# Designing a nanobody against egg-white cystatin

The surface of egg-white cystatin covered here takes in part of a helix, a stretch of strand and several neighbouring loops. The binder was a nanobody of 114 residues, with three variable loops (CDR1, CDR2 and CDR3) on a supporting framework. None of these designs was made or assayed, so every structure and outcome is a prediction.

Target sequence: ACGLPAPYLQKPNSTAPPGFPRVLDPHDPRVRTAARFGVYRYNNSSNDLFLFRESRITRALVQVVRGLKYMIHVEISRTVCDKRGHSNLDSCDFQKKKKLQQMLRCYFEVWTIPWLHQVHVPVSRC

Starting nanobody: QVQLQESGGGLVQAGGSLRLSCAASGSIDSLDPMGWYRQAPGKQREFVAISVLGATFYAGSVKGRFTISRDNAKNTVYLQMNSLEPEDTAVYYCNVGAGITNYWGQGTQVTVSA

This is the structural model for those sequences.
Amino acid sequence: ACGLPAPYLQKPNSTAPPGFPRVLDPHDPRVRTAARFGVYRYNNSSNDLFLFRESRITRALVQVVRGLKYMIHVEISRTVCDKRGHSNLDSCDFQKKKKLQQMLRCYFEVWTIPWLHQVHVPVSRC
Amino acid sequence: QVQLQESGGGLVQAGGSLRLSCAASGSIDSLDPMGWYRQAPGKQREFVAISVLGATFYAGSVKGRFTISRDNAKNTVYLQMNSLEPEDTAVYYCNVGAGITNYWGQGTQVTVSA
Repeated sequence: ACGLPAPYLQKPNSTAPPGFPRVLDPHDPRVRTAARFGVYRYNNSSNDLFLFRESRITRALVQVVRGLKYMIHVEISRTVCDKRGHSNLDSCDFQKKKKLQQMLRCYFEVWTIPWLHQVHVPVSRC
Repeated sequence: QVQLQESGGGLVQAGGSLRLSCAASGSIDSLDPMGWYRQAPGKQREFVAISVLGATFYAGSVKGRFTISRDNAKNTVYLQMNSLEPEDTAVYYCNVGAGITNYWGQGTQVTVSA
């Protein structure tokens, strides 16, 4: 019988060698934090009337490359917060009216260098 | 909640060695990153060494002389400091990540005499 063994569908593994890309649980708080930087970049360049916020992270990898490079597939969704307002995204509920709802499937690469307090988002594709 | 207990500081002659320890306790599921920072009198706190996802990174001024290591079973991070110089005199702080929260130790004094 032909079939892929269970190990082929790997779970995140914290014992992988340094420098090798590792799968992270999409619910890992560090993944959400990295995805949020991608959202900030999207909102900064968007012409939308409302701010977007991460709504579902579907896949995340991290790689140690003189810092941490996160490679994140994430859905971002329109919120009720006006883009020109001064809003904390954590307090922004998603749009409830169908006419105002929009979700985008995005890919972000977020490179963090925590000891230098630097974050870069070299790739943002929605 | 995470509590940090630092130890191993003290007075040492130039060229000597010290080993700092920082033990984490409390509600601990996963600790990463774990690292060391230092602050000399009248200066800003600066990065020394960090362990993150199985990799280590060092400030240029300590590379080759200091080694960070961790014992995951004890939730403890160490800083082995060799070939100490008077410029290494500072209060050393450990910093430990637990989920989205970072915790700082109270600091341990390292004094390197000429």

Residues are numbered sequentially along each chain, without an antibody numbering scheme. Each trial was compared with the best design up to that point, called the parent sequence. The starting nanobody could not be placed reliably on the target.

## Trial 1: Ile50Val

The predicted outcome of Ile50Val, in CDR2, was a gain in binding. A defined complex emerged, with Val50 resting against the target's Trp115. Valine is one methylene smaller than isoleucine, so it may have left more room for the bulky indole ring while still offering a nonpolar surface. Val50 was carried forward.

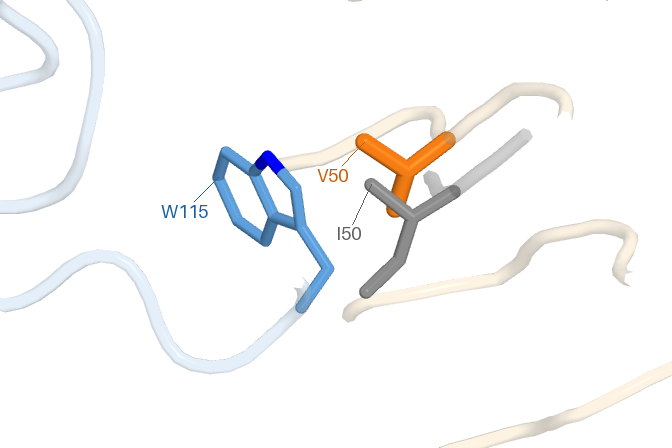
Ile50Val beside Trp115, with the old side chain in gray, the new one in orange and target residues in blue. Only one of the repeated predictions is pictured each time, with dashes for its possible hydrogen bonds; only those that persist from model to model count as bonds in the text.

## Trial 2: Leu53Gly and Ile100Asn

Leu53Gly with Ile100Asn came out far behind the parent sequence in predicted binding. Leu53, in CDR2, had lain against the target's Arg22, Val62, Val64 and Leu68, and Ile100, in CDR3, against Pro29 and Arg30 of its helix. With one side chain removed and the other made polar, no dependable binding mode remained. The trial could not apportion the loss, and both mutations were dropped.

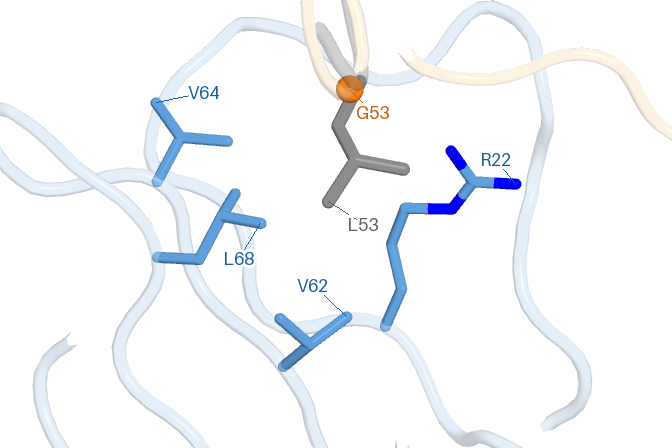
Leu53Gly, laid onto the earlier pose, with target residues Arg22, Val62, Val64 and Leu68.

## Trial 3: Phe57Leu

Engineered into the parent sequence, Phe57Leu was predicted to loosen binding greatly. Phe57, in CDR2, had touched the target's Val64, Arg66 and Trp115, whereas the leucine variant had no clear placement. Leucine is hydrophobic too, but lacks the broad, flat face that probably suited these neighbours. Phe57 stayed.

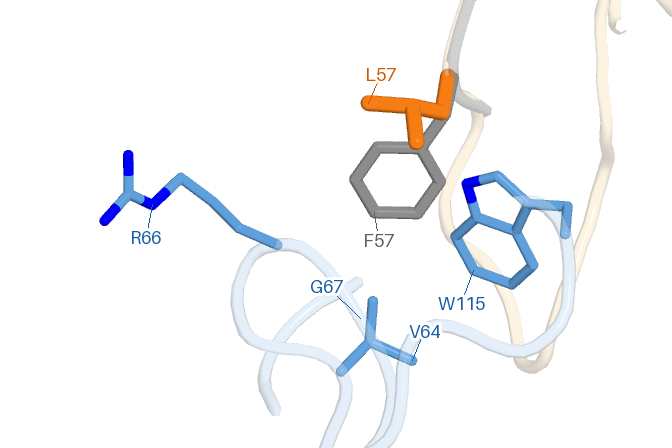
Phe57Leu, superimposed on the earlier pose, near target residues Val64, Arg66 and Trp115.

## Trial 4: Ser30Asp

With Ser30Asp, in CDR1, the modelled interaction was reinforced. Neither side chain touched the target consistently, so direct contacts did not explain the gain. Added negative charge may have been welcome near a surface bearing several arginines. Asp30 joined the parent sequence.

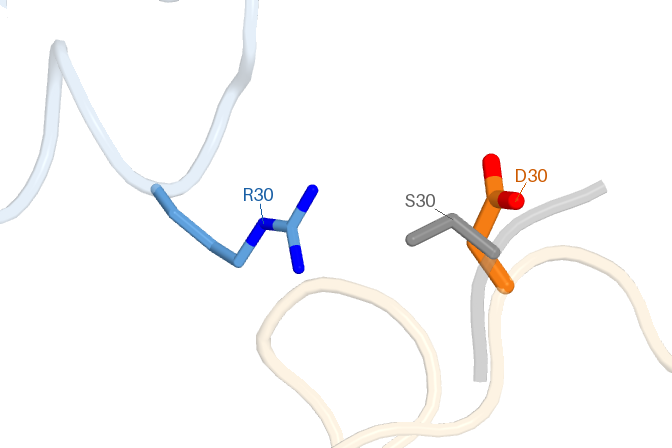
Ser30Asp, shown with the target's Arg30.

## Trial 5: Leu53Gly

For the binder in complex with the target, Leu53Gly alone was predicted to be a strongly affinity-reducing change. Leu53 had covered the target's Val62, Val64 and Leu68, and without it the complex became uncertain. This parent sequence apparently relied on that hydrophobic packing, so the leucine was retained.

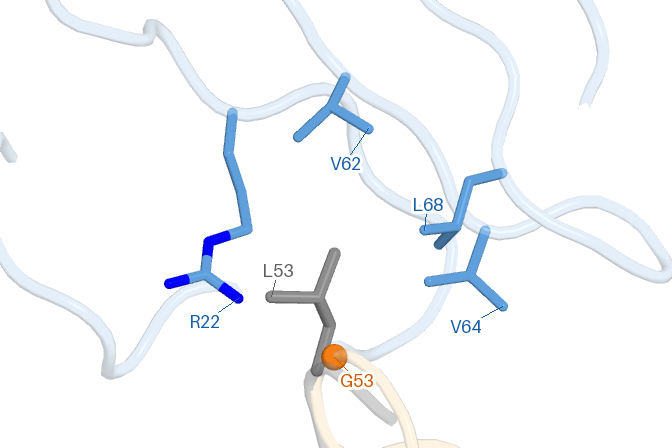
Leu53Gly, placed on the earlier pose, facing target residues Arg22, Val62, Val64 and Leu68.

## Trial 6: Ile100Val

The computed outcome of Ile100Val was no real change in binding. Valine met the target's Pro29 and Arg30 just as isoleucine had, suggesting that either branched side chain could cover the proline ring and the arginine's hydrocarbon stem. The parent sequence kept Ile100.

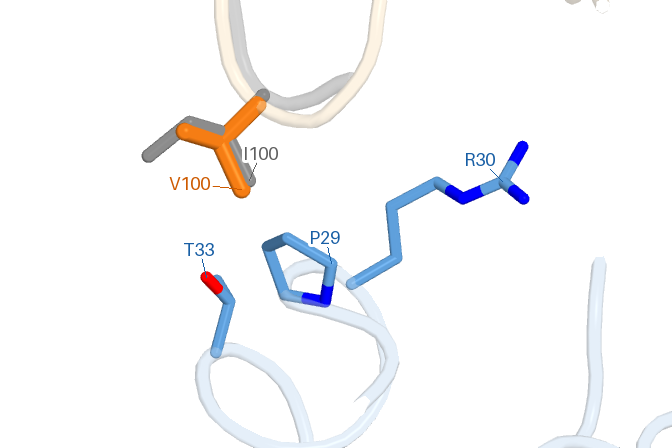
Ile100Val next to target residues Pro29, Arg30 and Thr33.

## Trial 7: Gly54Val

If tested, Gly54Val would be expected to fall far behind the parent sequence. Gly54, in CDR2, had only grazed the target's Pro18, and the valine variant found no convincing orientation. A branched side chain may have crowded the target or prevented a backbone turn that glycine makes easily. Gly54 remained.

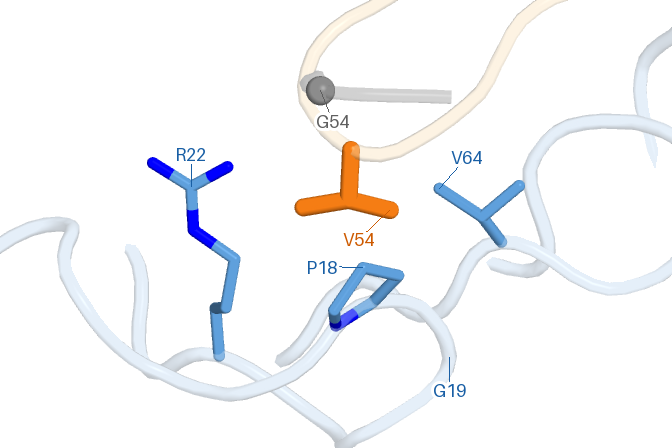
Gly54Val, laid onto the earlier pose, near target residues Pro18, Gly19, Arg22 and Val64.

## Trial 8: Phe57Leu

Introduced into the parent sequence that now carried Asp30, Phe57Leu again loosened predicted binding sharply. The ring's contacts with the target's Val64, Arg66 and Trp115 gave way to an unresolved complex. The CDR1 aspartate evidently could not compensate, and the mutation was discarded.

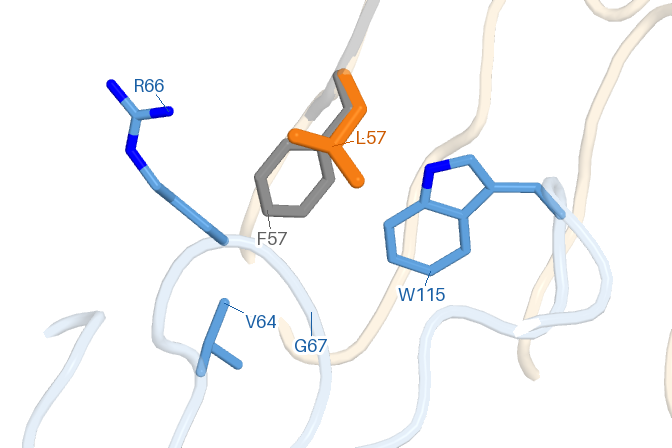
Phe57Leu, overlaid on the earlier pose, with target residues Val64, Arg66 and Trp115.

## Trial 9: Val50Ile and Leu53Gly

With Val50Ile and Leu53Gly together, the modelled interaction was severely undermined. Val50 had touched the target's Trp115, and Leu53 its Val62, Val64 and Leu68, but the variant could not be positioned reliably. Leu53Gly had already done as much alone, so the isoleucine's share was unknown. Neither was kept.

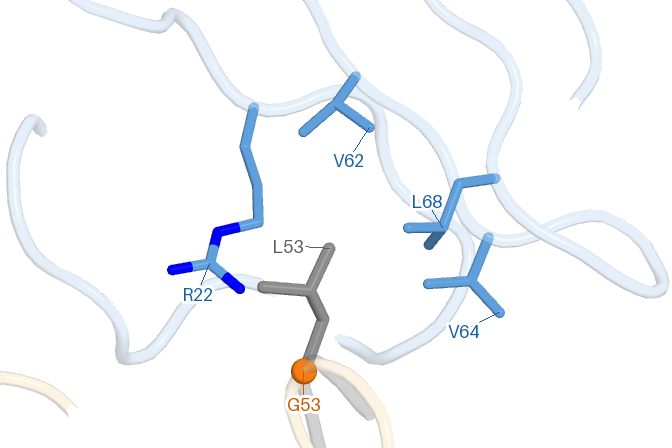
Leu53Gly, set onto the earlier pose, beside target residues Arg22, Val62, Val64 and Leu68.

## Trial 10: Phe57Ala

Phe57Ala was computed to reduce the binder's affinity by a large margin. No trustworthy complex remained, presumably because a methyl group could not span the target's Val64, Arg66 and Trp115 as the ring had. The parent sequence was unchanged.

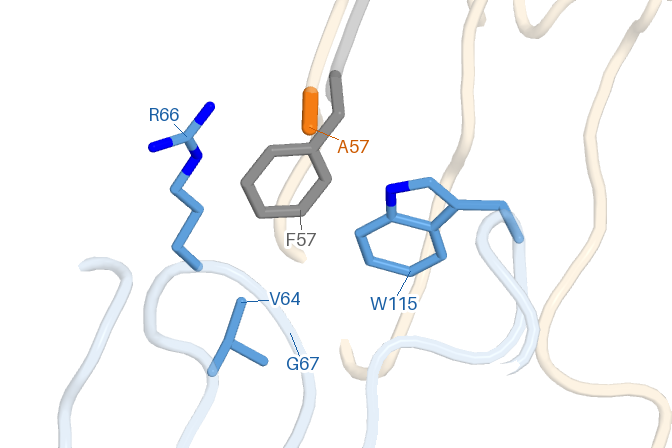
Phe57Ala among target residues Val64, Arg66, Gly67 and Trp115.

## Trial 11: Val50Met and Phe57Leu

The predicted outcome of Val50Met with Phe57Leu was a large loss of binding. Both original residues had leaned on the target's Trp115, with Phe57 also reaching Val64 and Arg66, and the variant had no settled position. The longer, flexible methionine did not rescue Phe57Leu, though its own effect was not isolated. Both were dropped.

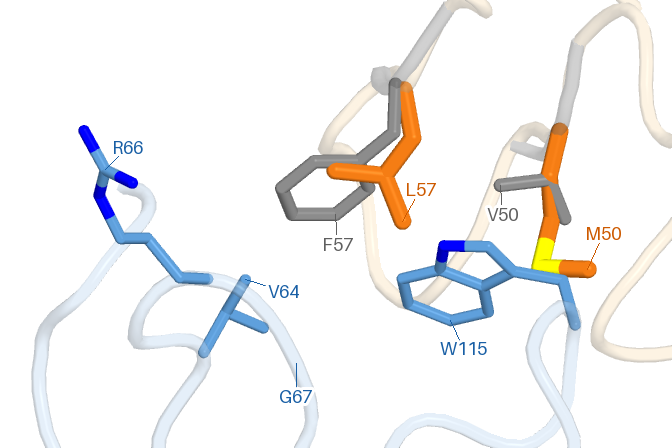
Val50Met and Phe57Leu, laid onto the earlier pose, with target residues Val64, Arg66 and Trp115.

## Trial 12: Phe57Lys

In a test, Phe57Lys would be expected to trail the parent sequence. Lysine still touched the target's Trp115, but not Val64 or Arg66, and the binder shifted. Its Asp29 formed a salt bridge with the target's Arg30, and its Leu31 reached Leu24 and Arg30. However, binder Val52 left Trp115, and Ile100 left Pro29 and Arg30.

The new contacts apparently did not make up for the lost packing, and Phe57 stayed. Why lysine cost less than leucine or alanine was unclear.

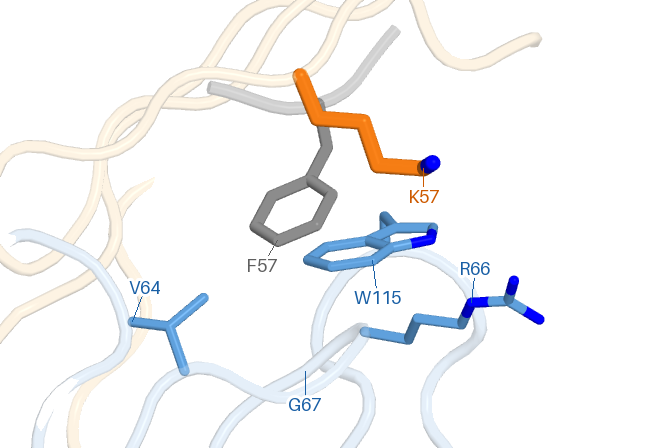
Phe57Lys with target residues Val64, Arg66, Gly67 and Trp115.

## Trial 13: Leu53Tyr

Built into the parent sequence, Leu53Tyr tightened predicted binding greatly. Tyrosine kept the contact with the target's Val64 and exchanged Val62 and Leu68 for Lys11 and Arg22. An aromatic ring can lie well against such long, positively charged side chains.

In CDR1, Leu31 took over the target's Val62, while Asp29 and Asp32 both formed salt bridges with its Arg30. The gain may therefore have come partly from outside position 53. Tyr53 was adopted.

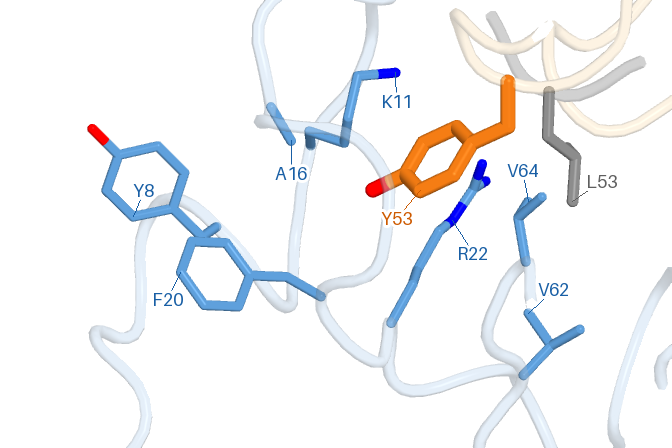
Leu53Tyr among target residues including Lys11, Arg22, Val62 and Val64.

## Trial 14: Pro33Ile and Gly97Gln

Pro33Ile and Gly97Gln together strengthened the modelled interaction. In CDR1, Pro33 had touched the target's Trp115, and isoleucine reached Pro114 as well. In CDR3, Gly97 had made no lasting contact, and glutamine just brushed Pro114. The binder moved, giving up the hydrogen bond from its Tyr37 to the Trp115 backbone and the contact of its Val52 with Leu68.

Wider coverage of this nonpolar target loop may have outweighed those losses, but neither mutation could be credited separately. Both were carried forward.

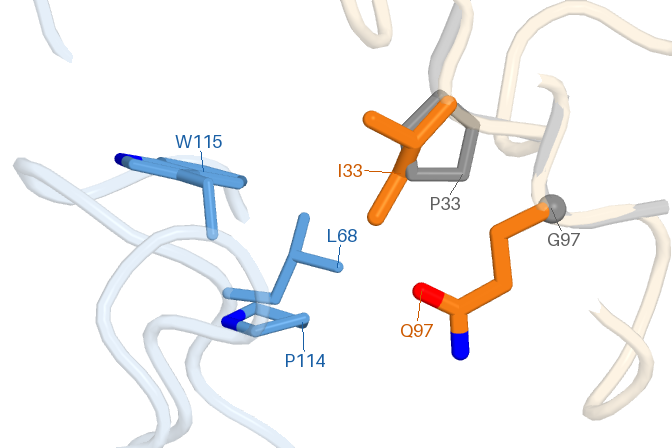
Pro33Ile and Gly97Gln near target residues Leu68, Pro114 and Trp115, with the old binder laid onto the new pose.

## Trial 15: Ile100Trp

For the complex, Ile100Trp was predicted to be an affinity-reducing change. Isoleucine had touched the target's Pro29 and Arg30. Tryptophan left Pro29, hydrogen-bonded to the Arg30 backbone and lay against Arg30, Thr33, Ala34, Phe37 and Thr112, while binder Gln97 settled onto Pro114.

This wider footprint did not explain the loss, although fitting so large a ring may have introduced strain. More contact need not mean a better design, and Ile100 was retained.

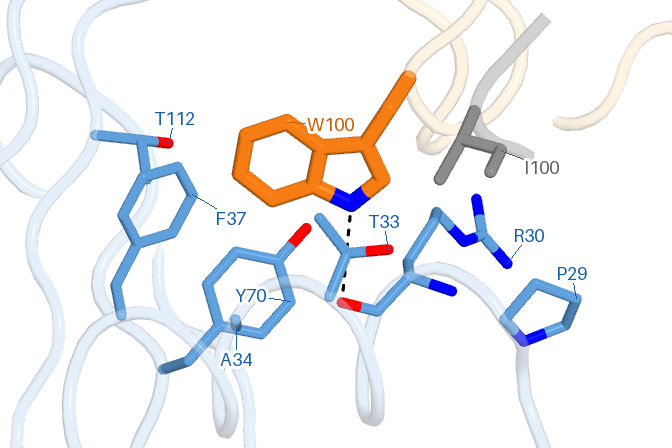
Ile100Trp with target residues including Pro29, Arg30, Thr33, Phe37 and Thr112.

## Trial 16: Val52Thr and Tyr53Gly

The expected outcome of Val52Thr with Tyr53Gly was a gain in binding. Threonine, similar to valine in shape but more polar, stayed against the target's Trp115. Tyr53 had rested on the target's Arg22 and Val64, whereas Gly53 hydrogen-bonded to Arg22 through its backbone. The binder shifted, bringing its Ile33 onto Leu68. Both mutations were kept, with their separate effects unknown.

Glycine at 53 had been very costly earlier. By now, however, binder Leu31 and Ile33 covered Val62 and Leu68, two of Leu53's former partners, which may have made a side chain there dispensable.

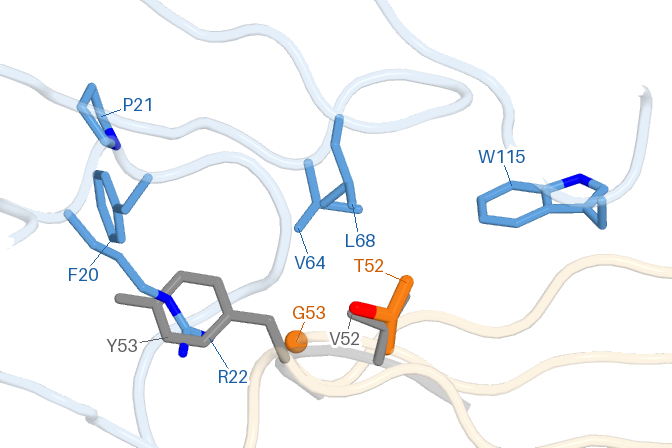
Val52Thr and Tyr53Gly with target residues including Arg22, Val64, Leu68 and Trp115.

## The resulting design

The best design overall came from trial 16. It carried Ser30Asp, Pro33Ile, Ile50Val, Val52Thr, Leu53Gly and Gly97Gln relative to the start, and was predicted to bind far better, through a confidently modelled interface.

Final nanobody: QVQLQESGGGLVQAGGSLRLSCAASGSIDDLDIMGWYRQAPGKQREFVAVSTGGATFYAGSVKGRFTISRDNAKNTVYLQMNSLEPEDTAVYYCNVQAGITNYWGQGTQVTVSA

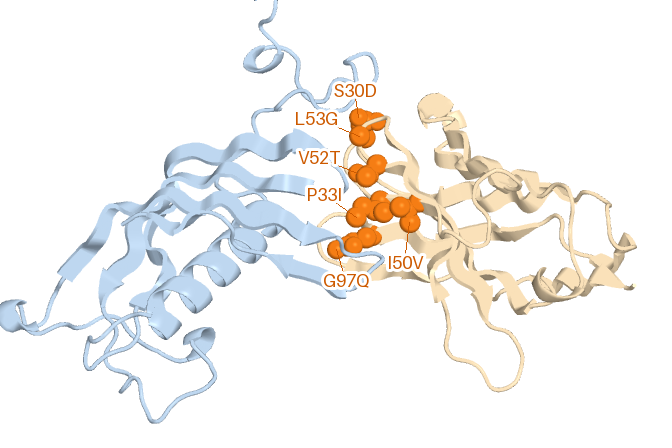
The whole final complex, with the target in pale blue, the binder in pale orange and side chains that differ from the start as orange spheres.

## What this target wants from a binder

The predictions favored a largely nonpolar cradle around the target's Trp115, formed by binder Ile33, Val50, Thr52, Phe57 and framework Phe47, which also touched Leu116. Valine was preferred to isoleucine at 50. Position 57 did best with its aromatic ring, which extended to the target's Val64 and Arg66.

The target's arginines were matched by an acidic CDR1, with Asp29 and Asp32 pairing with Arg30, and Asp30 ultimately with Arg22. Binder Leu31 covered the target's Arg22 and Val62, while isoleucine or valine at 100 suited the helix at Pro29 and Arg30.

The predictions argued against leucine, alanine or lysine at binder position 57, valine in place of Gly54, and tryptophan at 100. Position 53 depended on context: tyrosine was favored over leucine, and glycine only alongside Thr52 in a design whose CDR1 covered the exposed patch. Stripping that side chain is best avoided unless other binder residues can cover the target's Val62 and Leu68.